The target is a DNA polymerase III epsilon subunit-like protein from Streptomycetaceae, and the sequence shown may be one domain of it. Epsilon subunits are best known as the proofreading exonucleases of bacterial DNA replication.

Target sequence: MRSQGYAVVDLETTGSSPWRHRIVEVGVVLMDADARPQGEFETLLCPDSPVGPTHIHGIRQQDVTDAPAFADVAPHLLRLLRGRVFVAHNARCDLSFLAREYERLDIGLPEVPWLCTMRMAELHLPPLPAPSLTACRRAAGLPAHRAHTALGDARATAELFRRYAAMYPSRPVAWGGLLRRAAGMRWPEEGWAVHAGTSGAKGNDRRPPAVPRSGRSGE

The binder is a nanobody, a single antibody domain that contacts its target mainly through three loops, CDR1, CDR2 and CDR3. Residues are numbered sequentially along each chain shown.

Starting nanobody sequence: QVQLVESGGGLVQAGGSLRLSCAASGFTARPSADRWYRQAPGKEREWVAAIVIRRGETYYADSVKGRFTISRDNAKNTVYLQMNSLKPEDTAVYYCNVEFRLGKHMRLYYWGQGTQVTVSA

Computed backbone of the complex, before any changes:
């Protein structure tokens, strides 16, 4: 069974409760089994409710007025996650948000194998007062992180994950087990959504030049 | 399944030239932009050049402007980076990146596996 690797995910939400709050931004960095980047995905989402604390996530209500609903994005996102180990900084929280969004569509997200870069800090970094992404990155010797988008934070998490991976001469046996489990997992069938991949139409930090650059729009 | 394959890297002396290619396949939609990035050992990956596919407009990082040229063959879905007047500081792994816009807010990006460029003094 061939493993596909990892999906590093970051979410921005309208609040802290997966049952009451909604996802407003998704960022994904896909990595192969050697933790090398393969692709990326980002989108804003219209949450069907107020966007919540703009001062925290930088997203205003007008930024999402014409954004897709989660239902419009759900099939694309499922294809990105399928067959991969889920990676996030506080992964259980992000998986709870995703599970609730799919559940609202009557779709059972499988019990995806996951790794949490926040929990991995306990094994790989000196003790920290708070294992925030910023603190963990600094302790790992990574440059200061300044992105304020879900994709920017997913990239920062992916760099931290790669730093943890580089601390081993070869992939840990436990990660190989997760990769094999992810590869063999059953996923919801693709025919359930007819609106996938259509239309229309992002942001907060400094915008790039008129031509998009990797490393995030400075929007 | 989208695949990007870089080629054309190698060892070259300072002042020399190389032409990188990135052949793309497996697209289900028209790409919107192609970009080249590079990463030297111990440094962050940095953007080098971009081409907007619909209009053909090109853009360059200041460090390579006037020396590098990005171009695209739309029929072959292949993007090129012509690198002239190479310097030792251009030594890096070069990656191509393709952007798809699936409407106003959804963006997909794919990365190649990279090709090594080494410029010796």
């Amino acid at each position: 069974m061939r493993s596909q690797g990892y999906a590093v995910v970051d979410l921005e939400t309208t609040g802290s409760s997966p049952w009451r709050h909604r996802i407003v931004e998704v960022g994904v960095v896909l990595m192969d089994a050697d933790a090398r980047p393969q692709g990326e995905f980002e989108t804003l989402l219209c949450p069907d409710s107020p966007v919540g604390p703009t001062h925290i996530h930088g997203i205003r209500q007008q930024d999402v007025t014409d954004a897709p609903a989660f239902a419009d994005v759900a099939p694309h996102l499922l294809r990105l996650l399928r067959g991969r180990v889920f990676v996030a900084h506080n992964a259980r929280c992000d998986l709870s948000f995703l599970a609730r969004e799919y559940e609202r569509l009557d779709i059972g997200l499988p019990e995806v194998p996951w790794l949490c870069t926040m929990r991995m800090a306990e094994l790989h970094l000196p003790p920290l007062p708070a294992p925030s992404l910023t603190a963990c990155r600094r302790a790992a010797g990574l440059p200061a992180h300044r992105a304020h988008t879900a994709l920017g934070d997913a990239r920062a998490t992916a760099e931290l994950f790669r730093r943890y991976a580089a601390m081993y001469p070869s992939r840990p046996v436990a990660w190989g087990g997760l990769l094999r489990r992810a590869a063999g997992m059953r996923w919801p069938e693709e025919g359930w959504a007819v609106h996938a991949g259509t239309s229309g139409a992002k942001g907060n930090d400094r915008r790039p030049p008129a031509v998009p650059r990797s490393g995030r729009s400075g929007e | 399944q989208v695949q990007l394959v870089e080629s054309g890297g190698g060892l070259v002396q300072a002042g020399g030239s190389l032409r990188l290619s990135c052949a793309a396949s497996g697209f289900t939609a028209r790409p919107s932009a192609d970009r080249w990035y590079r990463q030297a050992p111990g440094k962050e990956r940095e953007w080098v050049a971009a081409i907007v596919i619909r209009r053909g407009e090109t853009y360059y990082a200041d460090s390579v402007k006037g020396r590098f040229t990005i171009s695209r063959d739309n029929a072959k879905n292949t993007v090129y980076l012509q690198m002239n007047s190479l310097k030792p500081e251009d030594t890096a792994v070069y990656y191509c990146n393709v952007e798809f816009r699936l409407g106003k807010h959804m963006r997909l990006y794919y990365w190649g596996q990279g090709t090594q460029v080494t410029v010796s003094a």

Every structure and every verdict below was computed; no binding was measured. Whether any of these designs really binds is unknown.

In the starting model, CDR3 did nearly all the work. Its residues R107 and Y109 paired backbone to backbone with target residues E42 and E40, and the framework residue W111 did the same with Q38, so this stretch of the binder ran along a target strand. Around that strand, binder M106 sat among target F41, T43, V73 and H76, a largely greasy pocket. Binder H105 lay against L44, D66, A67 and P68, and binder K104 formed a salt bridge with D66. CDR1 and CDR2 made no steady contacts.

Each variant below was compared with the running best, meaning the best design up to that point. A mutation was carried forward only if it improved on that design.

### Variant 1: M106E

M106E, in the middle of CDR3, was predicted to be harmful, so the starting design remained the running best. Methionine had filled the pocket formed by target F41, T43, V73 and H76. The glutamate that replaced it could not be placed there with confidence. A likely reason is that a charged side chain is poorly suited to a mostly nonpolar pocket.

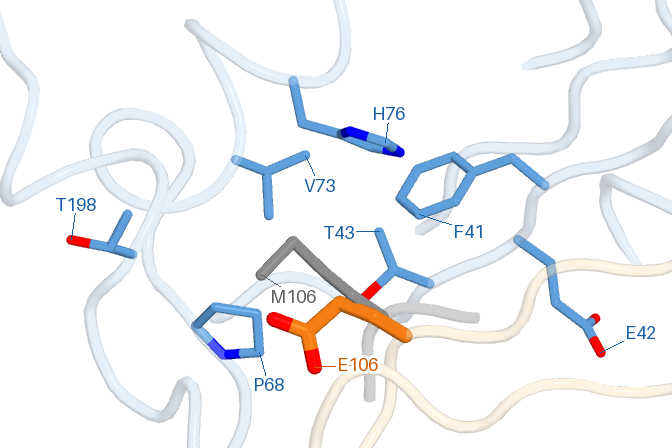
M106E in close-up, with the old side chain in gray, the new one in orange and target residues F41, E42, T43, P68, V73 and H76 in blue. Each close-up shows one of several predicted models, with close polar atoms joined by dashes; the text follows the consensus of the predictions, so the two can differ.

### Variant 2: H105E

Next door in CDR3, H105E was also predicted to be harmful, and the running best did not change. H105 had touched target L44, D66, A67 and P68 and hydrogen-bonded to D66. E105 kept only A67 and P68. It gained a salt bridge with target R207 but came close to D205, which carries the same negative charge. The binding pose shifted, and binder K104 lost its salt bridge with D66. The likely problem is the added negative charge, since this part of the target already presents D66 and D205.

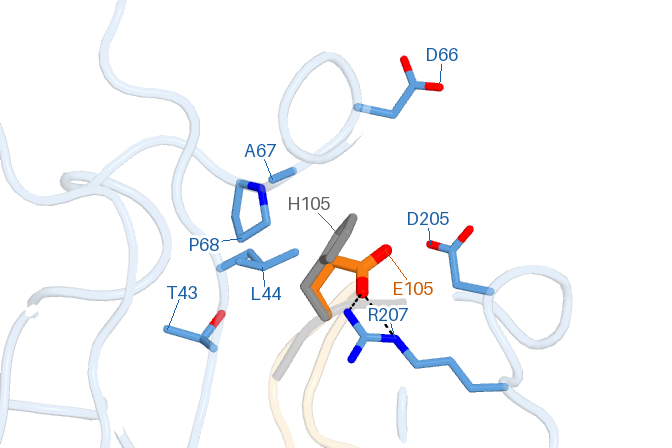
H105E beside target residues T43, L44, D66, A67, P68, D205 and R207.

### Variant 3: R101N

R101N, near the start of CDR3, was predicted to be helpful and became the new running best. Its own contacts do not explain why, because neither the arginine nor the asparagine held a steady contact with the target. The changes were elsewhere, as the pose shifted: binder L108 reached target L80 and binder Y110 reached L30, while binder Y109 gave up its side-chain contacts with E42 and L151. The gain is best read as a property of the whole shifted pose.

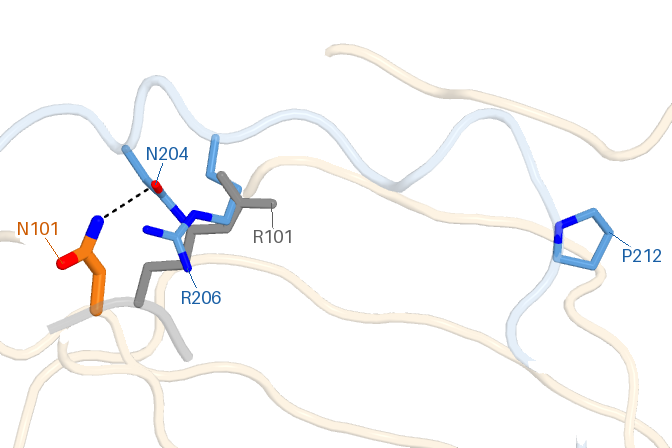
R101N, drawn with target residues N204, R206 and P212.

### Variant 4: S32Q

In CDR1, S32Q was predicted to be neutral, and the running best stood. Serine had made no steady contact, and the longer glutamine only grazed target R206 and R207. A small shift brought two framework residues of the binder, Y37 and W47, against target P212 and V211. These additions did not amount to a predicted gain, perhaps because the glutamine itself made so little contact.

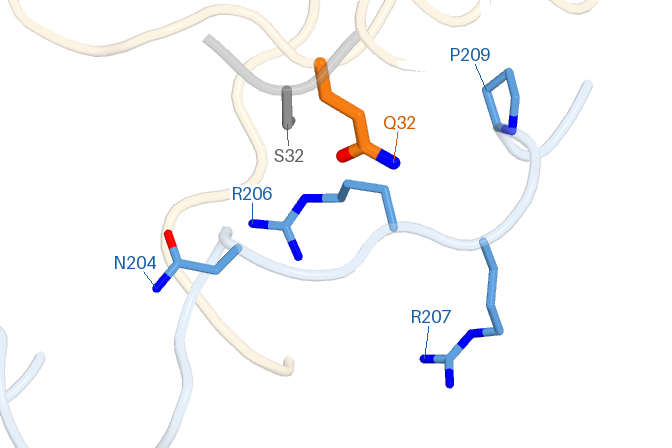
S32Q near target residues N204, R206, R207 and P209.

### Variant 5: M106I

The mutation M106I returned to the CDR3 pocket and was predicted to be neutral, so methionine stayed. In the running best, M106 touched target F41, T43, P68, V73 and H76. I106 kept all of these except H76. Isoleucine is also uncharged and greasy, which probably explains why the pocket accepted it when it had not accepted glutamate.

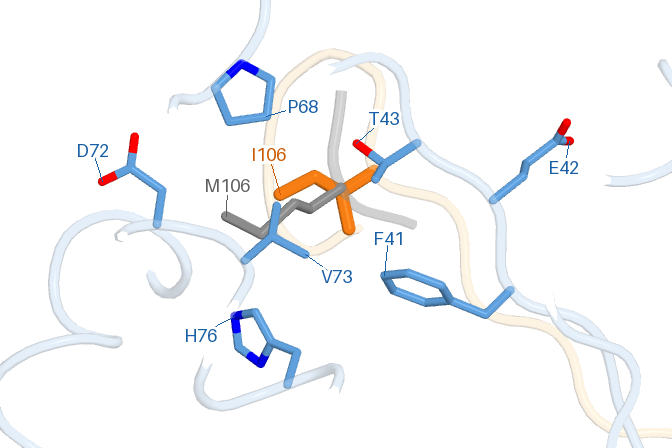
M106I in its pocket, with target residues F41, E42, T43, P68, D72, V73 and H76.

### Variant 6: L102M

For L102M, in the first half of CDR3, the prediction was again neutral, and nothing was carried forward. Leucine and methionine both rested against target H76. The pose moved a little: binder Y37 and V52 gained contacts with target P212 and P209, while binder R107 lost its packing against E42. The two side chains are similar in size and equally nonpolar, so a similar result is unsurprising.

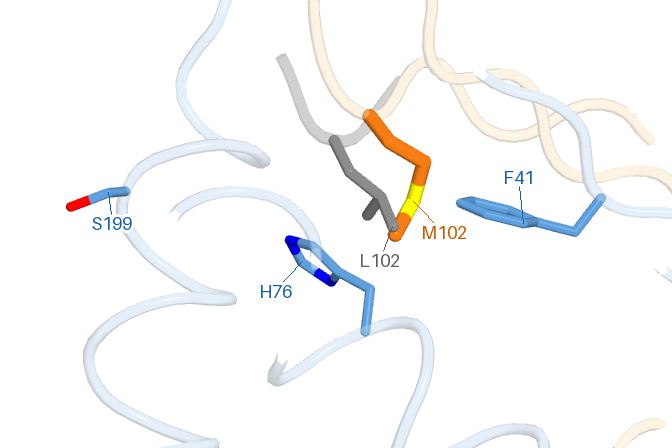
L102M against target residues F41, H76 and S199.

### Variant 7: R107Y

R107Y, in the strand-pairing part of CDR3, was predicted to be helpful and joined R101N in the running best. At first sight this is surprising, because R107 had formed a salt bridge with target E42 and the mutation removed it. Y107 kept the backbone pairing with E42, still packed against that residue, and added packing and a hydrogen bond to target R207. Binder Y109 also regained its side-chain contacts with E42, although Y110 lost L30. A plausible reading is that a neutral aromatic ring could contact both the acidic E42 and the basic R207, whereas arginine shares its charge with R207.

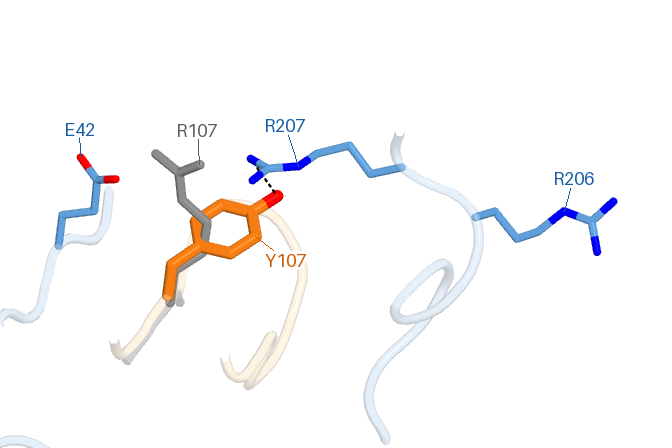
R107Y between target residues E42, R206 and R207.

### Variant 8: K104R

K104R, also in CDR3, was predicted to be harmful, and lysine was kept. The charge was the same, but the contacts were not. K104 had packed against target D66 and formed a salt bridge with it. R104 formed its salt bridge with D72 instead, and its side chain hydrogen-bonded to the backbone of D66 and A67. Binder H105 lost its backbone pairing with L44. Losing the salt bridge with D66 may have cost more than the new contacts returned, though the contacts alone cannot settle this.

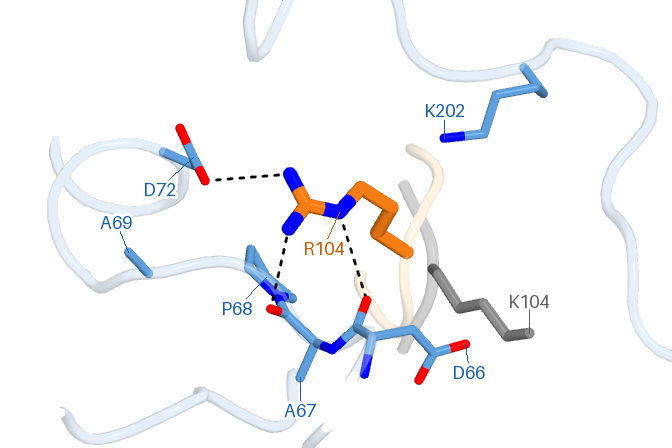
K104R, with target residues D66, A67, P68, A69, D72 and K202.

### Variant 9: Y109R

Y109R, toward the end of CDR3, was predicted to be neutral and was not carried forward. Y109 had packed against target E40 and E42 and hydrogen-bonded to E42. R109 kept the backbone pairing with E40 and exchanged the aromatic contacts for a salt bridge with E42. It also came near target R155, which has the same charge. The new attraction and the lost packing may roughly have cancelled out.

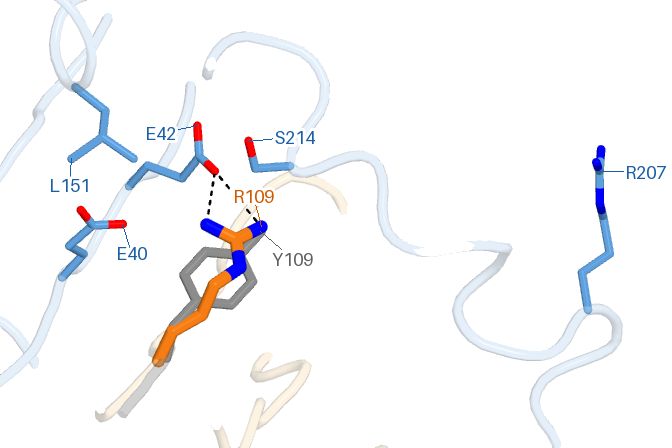
Y109R facing target residues E40, E42, L151, R207 and S214.

### Variant 10: A29Y

A29Y, in CDR1, was predicted to be helpful, and the running best now carried R101N/R107Y/A29Y. A29 had made no steady contact. Y29 packed against target H76 and hydrogen-bonded to both H76 and R79, giving CDR1 a direct role at the interface. Binder Y110 also touched L30 and G39. The likely reason is size and chemistry together: tyrosine is large enough to reach this helix, and it offers both an aromatic ring and a polar group.

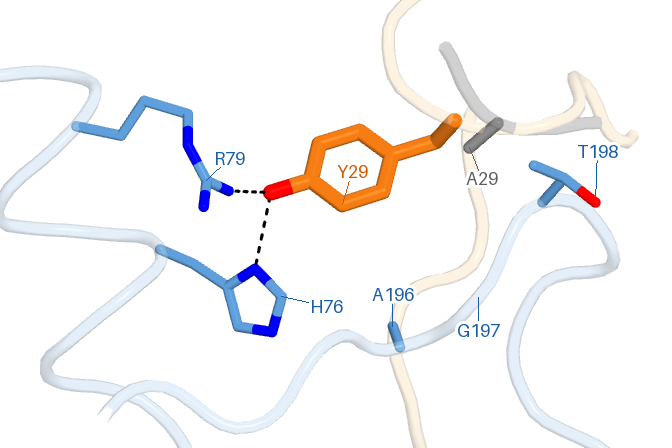
A29Y reaching target residues H76 and R79, with A196, G197 and T198 nearby.

### Variant 11: K104R

K104R was tried again, now with Y29 present, and this time it was predicted to be neutral. The running best kept its lysine. Here R104 packed against target D66 and held the salt bridge with it, just as K104 had. That fits the earlier attempt, in which the mutation moved the salt bridge away from D66. Either positive side chain seems acceptable as long as it stays on this aspartate.

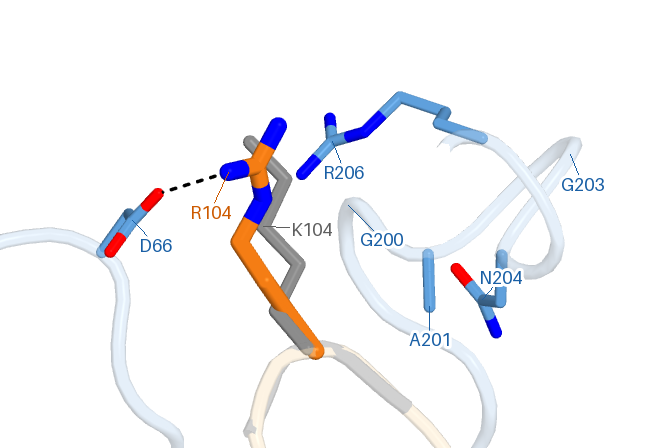
K104R in the later background, with target residues D66, G200, A201, G203, N204 and R206.

### Variant 12: Y109R

Y109R also had a second trial in the newer background, and it was again predicted to be neutral. Tyrosine stayed in the running best. As before, R109 kept the backbone pairing with target E40 and replaced aromatic packing with a salt bridge to E42. This time the nearby like charge was target R213. Two contacts elsewhere disappeared, binder Y59 with R207 and binder W111's hydrogen bond to E40. The same trade of packing for charge probably applies.

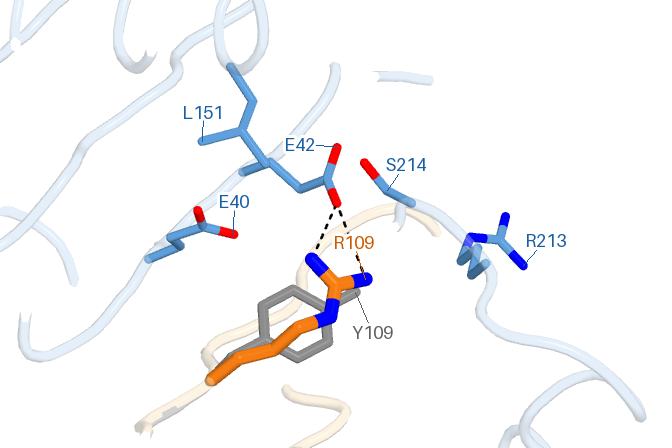
Y109R in the later background, with target residues E40, E42, L151, R213 and S214.

### Variant 13: Y59N

In CDR2, Y59N was predicted to be neutral, so the tyrosine remained. Y59 had packed against target R207 and P208. The smaller N59 only brushed P208, P209 and A210. Meanwhile, binder E99 gained a salt bridge with target R213, which may have offset the lost packing. Y59 therefore looks like a supporting contact, not an essential one.

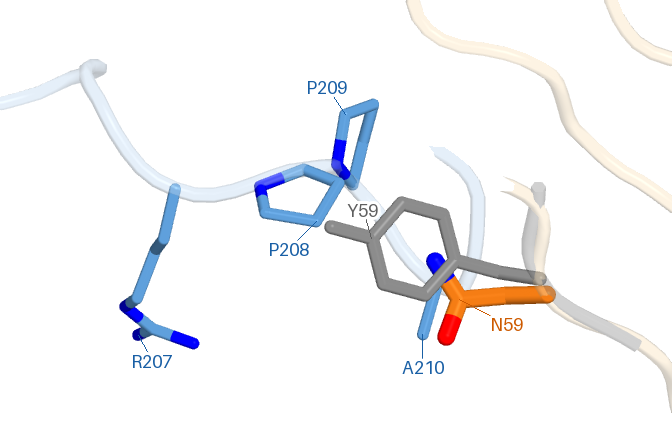
Y59N beside target residues R207, P208, P209 and A210.

### Variant 14: N101Q

N101Q changed the CDR3 position that had earlier gone from arginine to asparagine. It was predicted to be neutral, and N101 stayed. In this background N101 packed against target N204, while Q101 made only light contact with N204 and R207. Glutamine is also polar and uncharged, just slightly longer, which may be why little changed.

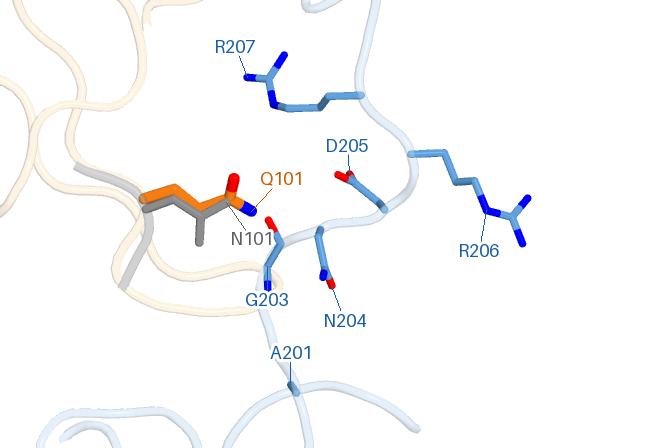
N101Q near target residues A201, G203, N204, D205, R206 and R207.

### Variant 15: R30I

R30I, next to Y29 in CDR1, was predicted to be neutral and was not kept. R30 had no steady contact with the target, and I30 only skimmed A201. Binder Y59 lost its contact with R207. With so little contact before or after, this position probably had little influence.

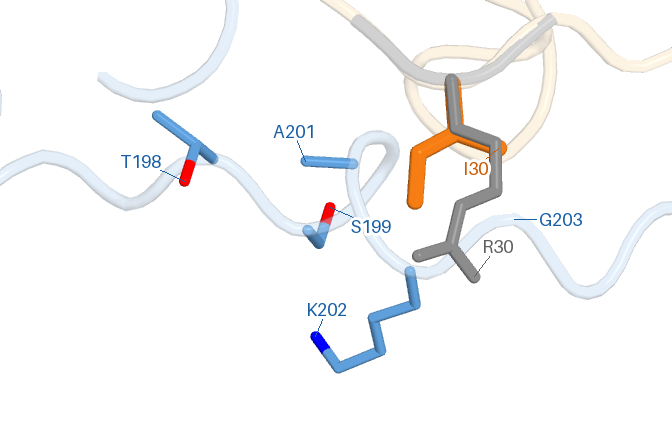
R30I, with target residues T198, S199, A201, K202 and G203.

### Variant 16: L102Y

L102Y, in CDR3, was predicted to be strongly harmful, and the running best was left unchanged. Like L102, the new tyrosine packed against target H76. But binder Y29 lost both its packing and its hydrogen bond with H76, and binder H105 lost its backbone pairing with L44. One new contact appeared, from binder R35's side chain to the backbone of P209. The bulkier ring probably competed with Y29 for space at H76, whereas methionine, closer to leucine in size, had been tolerated.

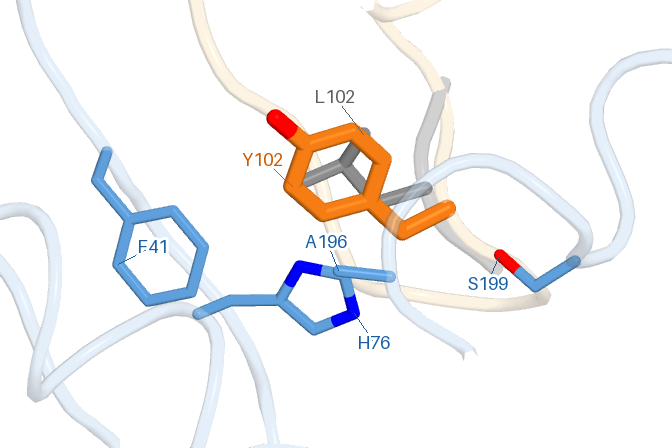
L102Y at target residue H76, with F41, A196 and S199 also drawn.

### The final design

The best design overall was the start carrying R101N/R107Y/A29Y. It was predicted to be far better than the starting design, and its modelled interface was confident.

Final nanobody sequence: QVQLVESGGGLVQAGGSLRLSCAASGFTYRPSADRWYRQAPGKEREWVAAIVIRRGETYYADSVKGRFTISRDNAKNTVYLQMNSLKPEDTAVYYCNVEFNLGKHMYLYYWGQGTQVTVSA

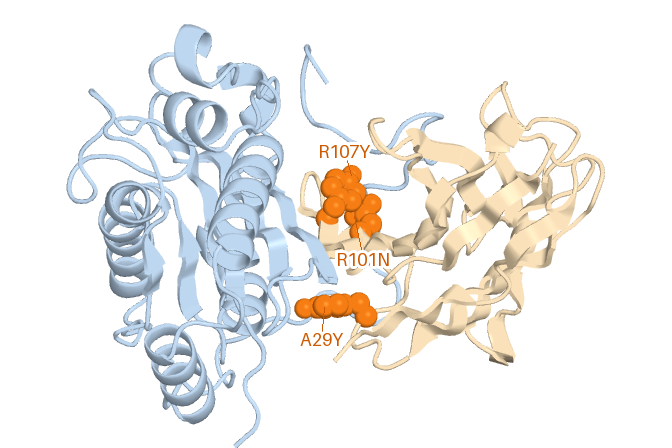
The whole final complex, with the target in pale blue, the binder in pale orange and the mutated side chains as orange spheres.

### What this target wants from a binder

The predictions favor a CDR3 that runs along the target strand from Q38 to L44, held by backbone pairing from binder H105, Y107, Y109 and W111. Side chains then decide how well the surroundings are filled.

Position 106 needs an uncharged, greasy side chain for the pocket around F41, V73 and H76: methionine and isoleucine were predicted to be equivalent, and glutamate harmful. Position 104 favors a positive charge held on D66, and lysine was the safer choice across backgrounds. At position 105, histidine suited the surface near D66, and glutamate did not.

Position 107 favored tyrosine over arginine, even at the cost of a salt bridge. Position 109 accepted tyrosine or arginine facing E40 and E42. At position 101, asparagine was preferred to arginine and glutamine did as well as asparagine, though the contacts do not show why.

H76 is best shared. Tyrosine at position 29 gave CDR1 a hold on H76 and R79, while position 102 favored a modest nonpolar side chain, leucine or methionine, over a bulky ring. Positions 30, 32 and 59 tolerated the single mutations tried there.

The main things to avoid are negative charge near D66 and D205, charge in the greasy pocket, and bulk that displaces a good neighbor. A new contact is not a gain in itself: several variants added contacts and were still predicted to be neutral or harmful.